The target is a bacterial TfoX N-terminal domain-containing protein.

Target sequence: MTTEEAFYTSIGQSISEAEQSQMFGKPCFKINGKAFVSFFQDAMVFKLTGNTREAALQLAGAVLFDPSGKNRPMKEWIQVPYAHQSEWSRLAQEAFQYVKSNKTRMQ

Starting nanobody, numbered sequentially along the chain: QVQLQESGGGLVQPGGSLRLSCAASGFTGSTVATSWVRQAPGEGREWVSYIYTSTGNTYYADSVKGRFTIARDNVKNTLYLLMDSLKSDDTAVYYCARIIPISVIGGYYKLEIVWGQGTQVTVSS

Folding the sequences together gives this model.
Amino acid sequence: MTTEEAFYTSIGQSISEAEQSQMFGKPCFKINGKAFVSFFQDAMVFKLTGNTREAALQLAGAVLFDPSGKNRPMKEWIQVPYAHQSEWSRLAQEAFQYVKSNKTRMQ
Amino acid sequence: QVQLQESGGGLVQPGGSLRLSCAASGFTGSTVATSWVRQAPGEGREWVSYIYTSTGNTYYADSVKGRFTIARDNVKNTLYLLMDSLKSDDTAVYYCARIIPISVIGGYYKLEIVWGQGTQVTVSS
Repeated sequence: MTTEEAFYTSIGQSISEAEQSQMFGKPCFKINGKAFVSFFQDAMVFKLTGNTREAALQLAGAVLFDPSGKNRPMKEWIQVPYAHQSEWSRLAQEAFQYVKSNKTRMQ
Repeated sequence: QVQLQESGGGLVQPGGSLRLSCAASGFTGSTVATSWVRQAPGEGREWVSYIYTSTGNTYYADSVKGRFTIARDNVKNTLYLLMDSLKSDDTAVYYCARIIPISVIGGYYKLEIVWGQGTQVTVSS
């Protein structure tokens, strides 16, 4: 386990009600069976909307999550590099609240 | 104000055993995880074991599974690493590390890592 992954895991474990799980063989944390964060290529990935999503995309090196690498990014999933790990805890809490309060199925 | 101090390192032959200790003081809030991290010369840091406080769940790196055991004594506020069947590849500085929440204005928190000073483990024939 790298420092990046250890920090990701600790953030997820710190969120009450979050369940550690997997999504397509990749690590994630879920609330009510719905993923709100994941970890990919030493970066943390967050399900975000609204002003929080737009602000996250302005962080240097942040991109829409594209796990296939074939220019098919997921609209509401933002991949944020470890260089911004000081934002990770707050973004994870925002993602948690968004997914917890939203009954819309993940598409 | 918050401090972690490791002890129990030293020189040991291959196949030998050591017990590392980490005494913690000055912690007044919650802890998310307690862990052992090692750094060999010229290498990055490797997280070898964790205990997650809310669940009690433990993690071990594949390189140490079955040989190392993490344990804590909440009365003494002490974390242990029991190392058996030591190999030359286990030679490193061993740090204990705590992951703690820090409150920030606005009702949010962030996580911080508090590091100990480290203890040298040398496995040599």

All structures and shifts in binding described here come from computation, not from experiment.

The first mutant, Ala33Ile in CDR1, ranks worse than the starting design. Ala33 only grazes the target's Ser10, and the isoleucine version cannot be placed reliably on the target. There may be too little room for a branched side chain, so alanine stays.

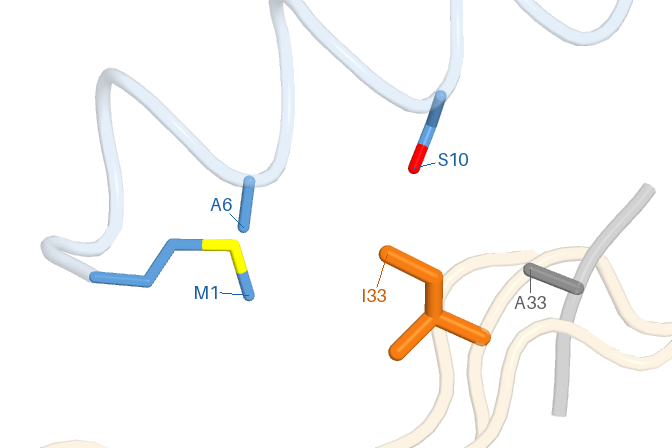
Ala33Ile near target Met1, Ala6 and Ser10, with the old side chain gray, the new one orange and target residues blue. Here and below, any dashes link polar atoms that lie close in one sampled model; the discussion ignores those that don't recur across predictions.

With Leu111Glu in CDR3, the modelled interaction gets weaker. Leu111 rests against Ser10 and Ile11 on a target helix, while the mutant has no dependable bound model. Putting a carboxylate against the hydrophobic Ile11 is the likely cost.

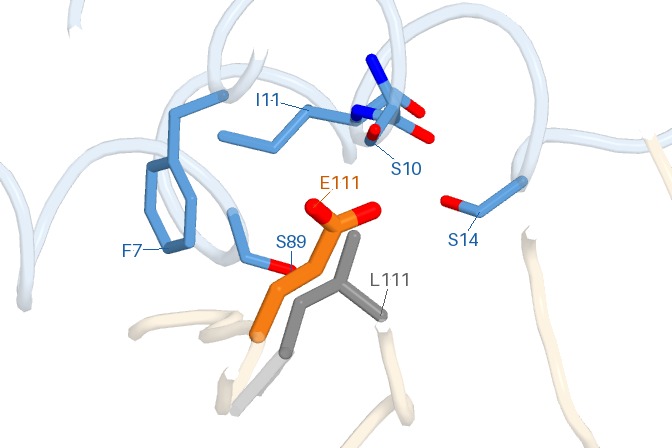
Leu111Glu laid onto the earlier pose, with target Phe7, Ser10 and Ile11.

Val32Lys in CDR1 ranks better and becomes the running best. Valine sits against target Ser10 and Ser14, whereas lysine only brushes Ser14, so the benefit may arise elsewhere. The binder's Asn57 gains a hydrogen bond to target Gln13, and its Ile99 picks up target Ala6 and Phe7. In exchange, binder Tyr59 loses its hydrogen bond to the target's Met1 backbone, and binder Tyr108 lets go of target Glu94.

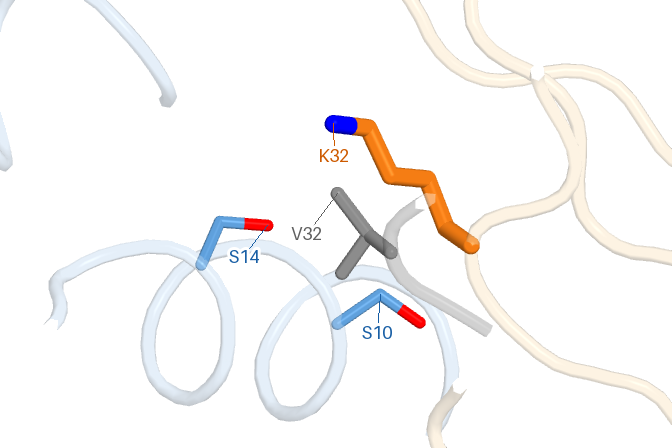
Val32Lys beside target Ser10 and Ser14.

Asn57Leu in CDR2 ranks far worse than the running best. Asn57 hydrogen-bonds to target Gln13, which a leucine side chain, though similar in size, cannot do. The mutant's placement is uncertain, but losing that polar pairing is a reasonable explanation.

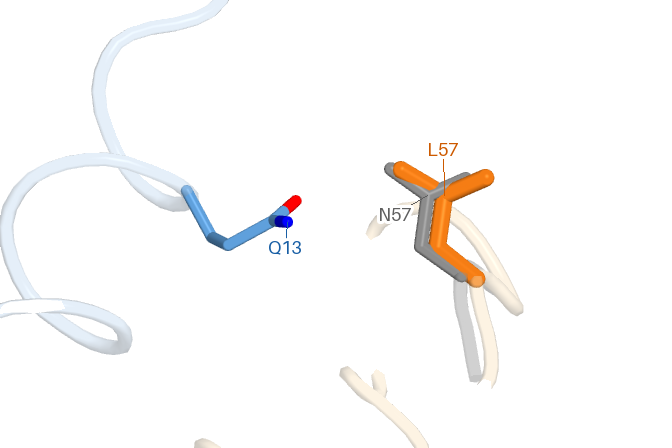
Asn57Leu overlaid on the earlier pose, next to target Gln13.

Ser54Arg, also in CDR2, makes the modelled interaction much stronger and is carried forward with Lys32. Arginine keeps serine's hydrogen bond to the backbone of target Gln13 and also lies against Ser14 and Ser16, where the target helix gives way to a loop. That extra reach may outweigh the packing that the binder's framework Trp47 loses with target Met1 and Ala6.

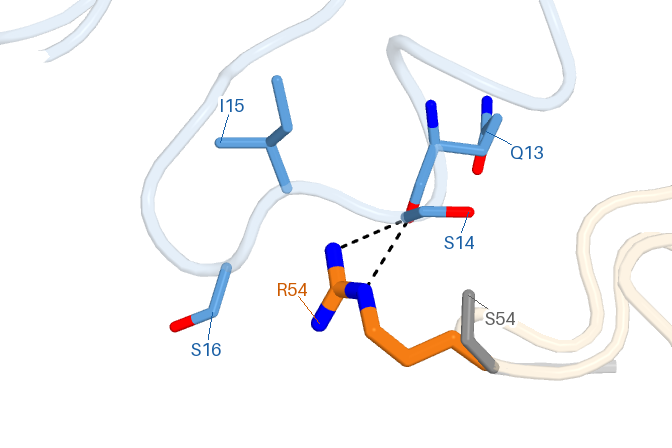
Ser54Arg with target Gln13, Ser14, Ile15 and Ser16.

Glu112Asp in CDR3 ranks worse. Either acid makes only glancing contact with target Phe7, so the local contacts don't explain the result. The effect may be indirect, since binder Tyr50 comes away from target Ala6 and binder Thr55 from target Gln13.

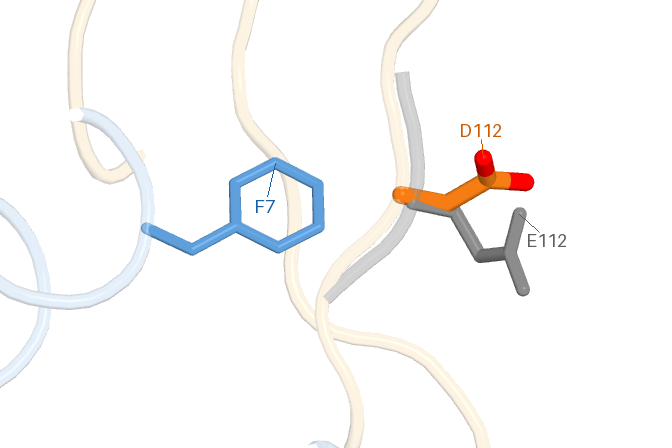
Glu112Asp beside target Phe7.

Lys32Ile leaves the modelled interaction much weaker. By now lysine lies against target Ser14, while isoleucine leans on Ser10 instead. Binder Tyr109 gains a hydrogen bond to target Ser14, but binder Thr55 loses its packing with target Gln13. A branched hydrophobe seems to suit this polar patch less than a flexible lysine does.

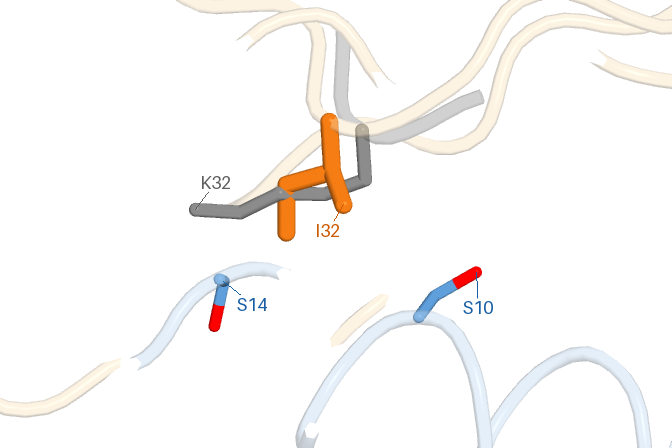
Lys32Ile with target Ser10 and Ser14.

The CDR2 change Tyr52Leu ranks far worse. The tyrosine spans Thr9, Ser10 and Gln13 of the target, about a turn of helix. No trustworthy complex emerges with leucine, which is probably too short to cover the same surface as the flat ring.

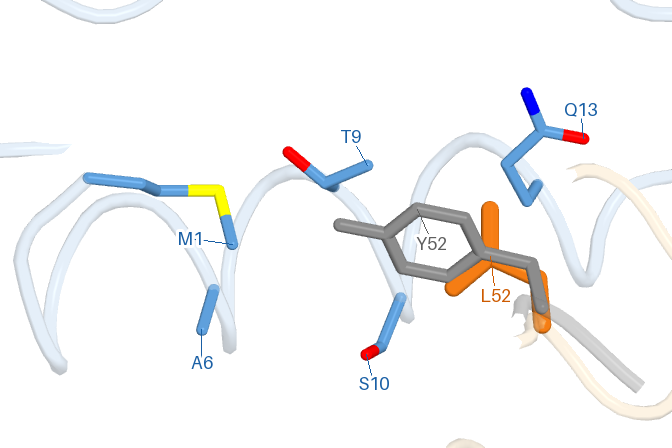
Tyr52Leu near target Thr9, Ser10 and Gln13.

For Lys110Leu in CDR3, the modelled interaction gets far weaker. Lys110 lies against target Ser86, and where the leucine mutant would sit is unclear. A long side chain with a charged tip may suit these polar surroundings better, though that contact hardly accounts for so large a drop.

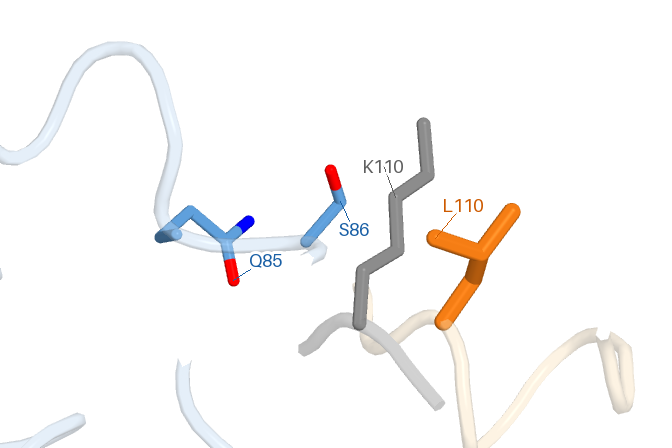
Lys110Leu placed on the earlier pose, with target Gln85 and Ser86.

Tyr108Phe in CDR3 ranks far worse than the running best. Tyr108 rests on target Arg90, a common pairing for an aromatic ring, and the mutant yields no reliable arrangement. Only the hydroxyl is removed, and it has no hydrogen bond to the target in the running best, so the contacts leave this loss unexplained.

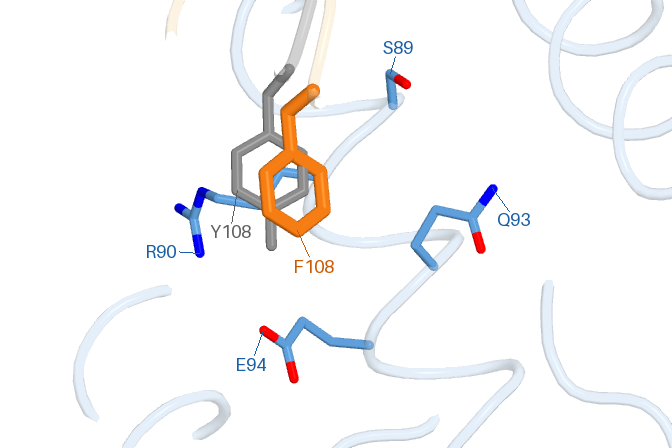
Tyr108Phe among target Ser89, Arg90, Gln93 and Glu94.

At the same position, Tyr108Pro also ranks far worse. Proline removes the aromatic face that meets target Arg90 and restricts the CDR3 backbone. Either could matter, and with the bound geometry unresolved they cannot be separated.

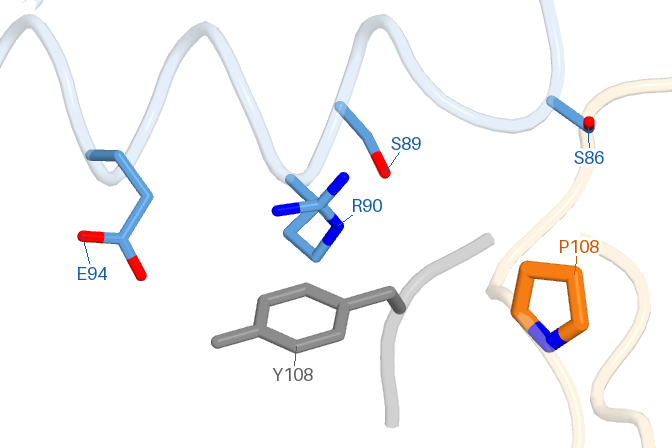
Tyr108Pro superimposed on the earlier pose, near target Ser86, Ser89, Arg90 and Glu94.

Next door, Tyr109Leu makes the modelled interaction much weaker. Tyr109 nestles against target Ser89 and hydrogen-bonds to it through its own backbone. Leucine could in principle keep that bond, yet the mutant finds no convincing position, which suggests that the tyrosine side chain helps seat the loop.

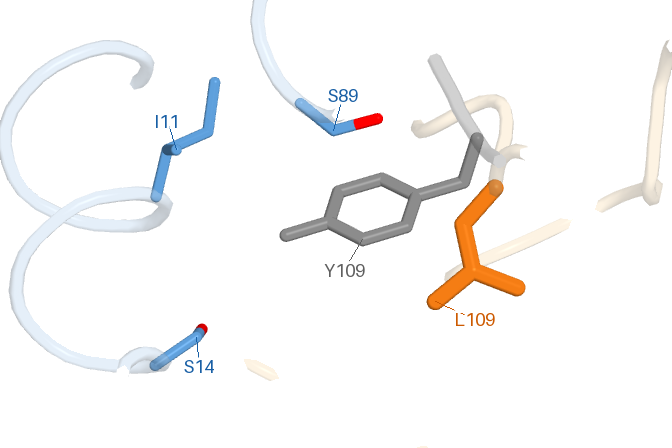
Tyr109Leu laid onto the earlier pose, with target Ile11, Ser14 and Ser89.

Tyr50Phe in CDR2 ranks better, and it joins Lys32 and Arg54 in the running best. Both rings sit against target Met1 and Ala6, whose nonpolar side chains plausibly prefer a neighbour without a hydroxyl. Elsewhere, binder Tyr109 gains a hydrogen bond to target Ser14, which may contribute.

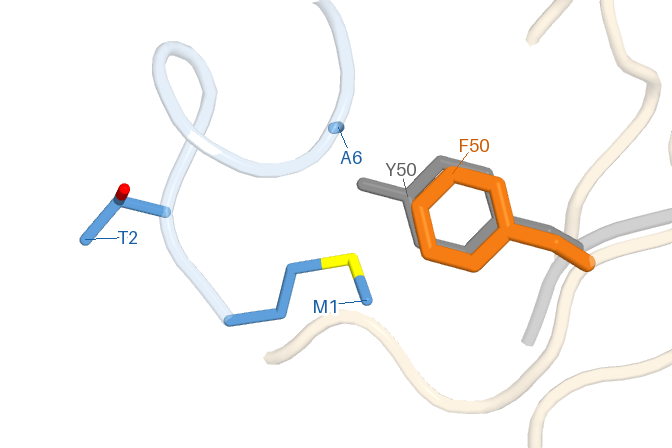
Tyr50Phe beside target Met1, Thr2 and Ala6.

Tyr108Trp ranks about the same, so tyrosine is kept. Tryptophan still meets target Arg90 and spreads onto Ser89 and Gln93, to no clear benefit. Taken with the phenylalanine and proline mutants, this suggests a preference for an aromatic side chain that carries a polar group.

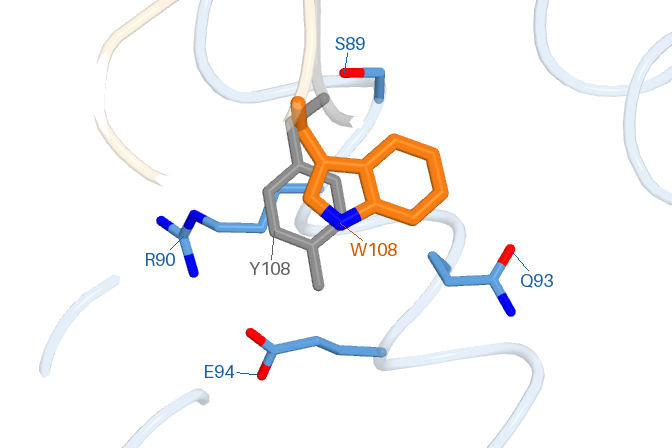
Tyr108Trp with target Ser89, Arg90, Gln93 and Glu94.

With the reversion Lys32Val, the modelled interaction gets weaker, and lysine stays. Valine touches target Ser10 as well as Ser14, and binder Trp47 gains a hydrogen bond to target Thr3. Binder Arg54 trades target Ser14 for packing against Ile15 and a bond to the Ala18 backbone. However, binder Asn57 loses its hydrogen bond to target Gln13, and binder Ile99 leaves target Ala6. Both contacts first arrived with lysine, which supports an indirect role for it.

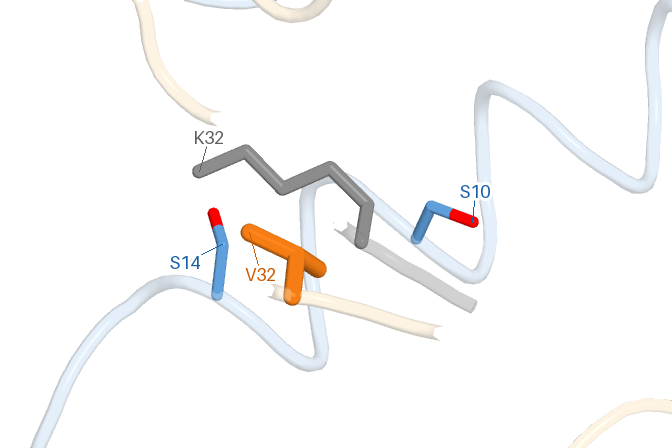
Lys32Val next to target Ser10 and Ser14.

Another reversion, Arg54Ser, leaves the ranking essentially unchanged, and the running best keeps arginine. Serine holds the hydrogen bond to the target's Gln13 backbone but gives up arginine's bond to the Ile15 backbone and its contact with Ser14. The contacts don't explain why arginine helps so much earlier and so little here. Its advantage may depend on the rest of the binder, which now includes Phe50.

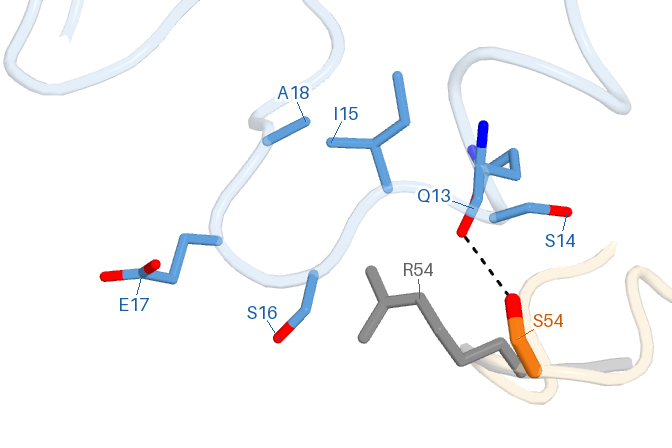
Arg54Ser alongside the target stretch from Gln13 to Ala18.

The best design overall is Val32Lys/Tyr50Phe/Ser54Arg, which ranks far better than the start and has a confidently predicted interface.

Its sequence: QVQLQESGGGLVQPGGSLRLSCAASGFTGSTKATSWVRQAPGEGREWVSFIYTRTGNTYYADSVKGRFTIARDNVKNTLYLLMDSLKSDDTAVYYCARIIPISVIGGYYKLEIVWGQGTQVTVSS

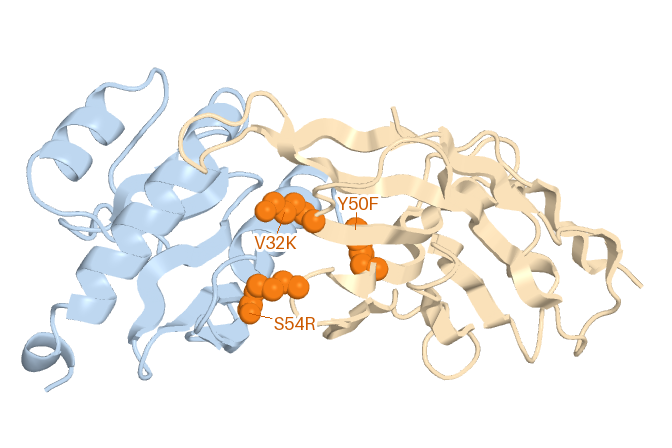
The whole final complex, with the target pale blue, the binder pale orange and the Val32Lys/Tyr50Phe/Ser54Arg side chains as orange spheres.

Against this target, the predictions favor nonpolar cover for the hydrophobic residues near the N-terminus. The binder supplies Phe50 and Tyr59 at target Met1, and Ile99, Leu111 and Ile113 across target Ala6, Phe7 and Ile11. Around target Gln13 and Ser14, they favor the binder's broad Tyr52 ring, hydrogen bonding from its Thr55 and Asn57, and lysine over valine or isoleucine at 32. Binder position 54 bonds to the target backbone, and either arginine or serine serves in the final design. Along target Gln85 to Arg90, the preferred CDR3 has tyrosine or tryptophan at 108, tyrosine at 109 and lysine at 110.

The binder changes predicted to hurt include isoleucine at 33, an acid at 111, a shorter acid at 112, and phenylalanine or proline at 108. The predictions also argue against leucine at 52, 57, 109 or 110, where the binder faces largely polar parts of the target.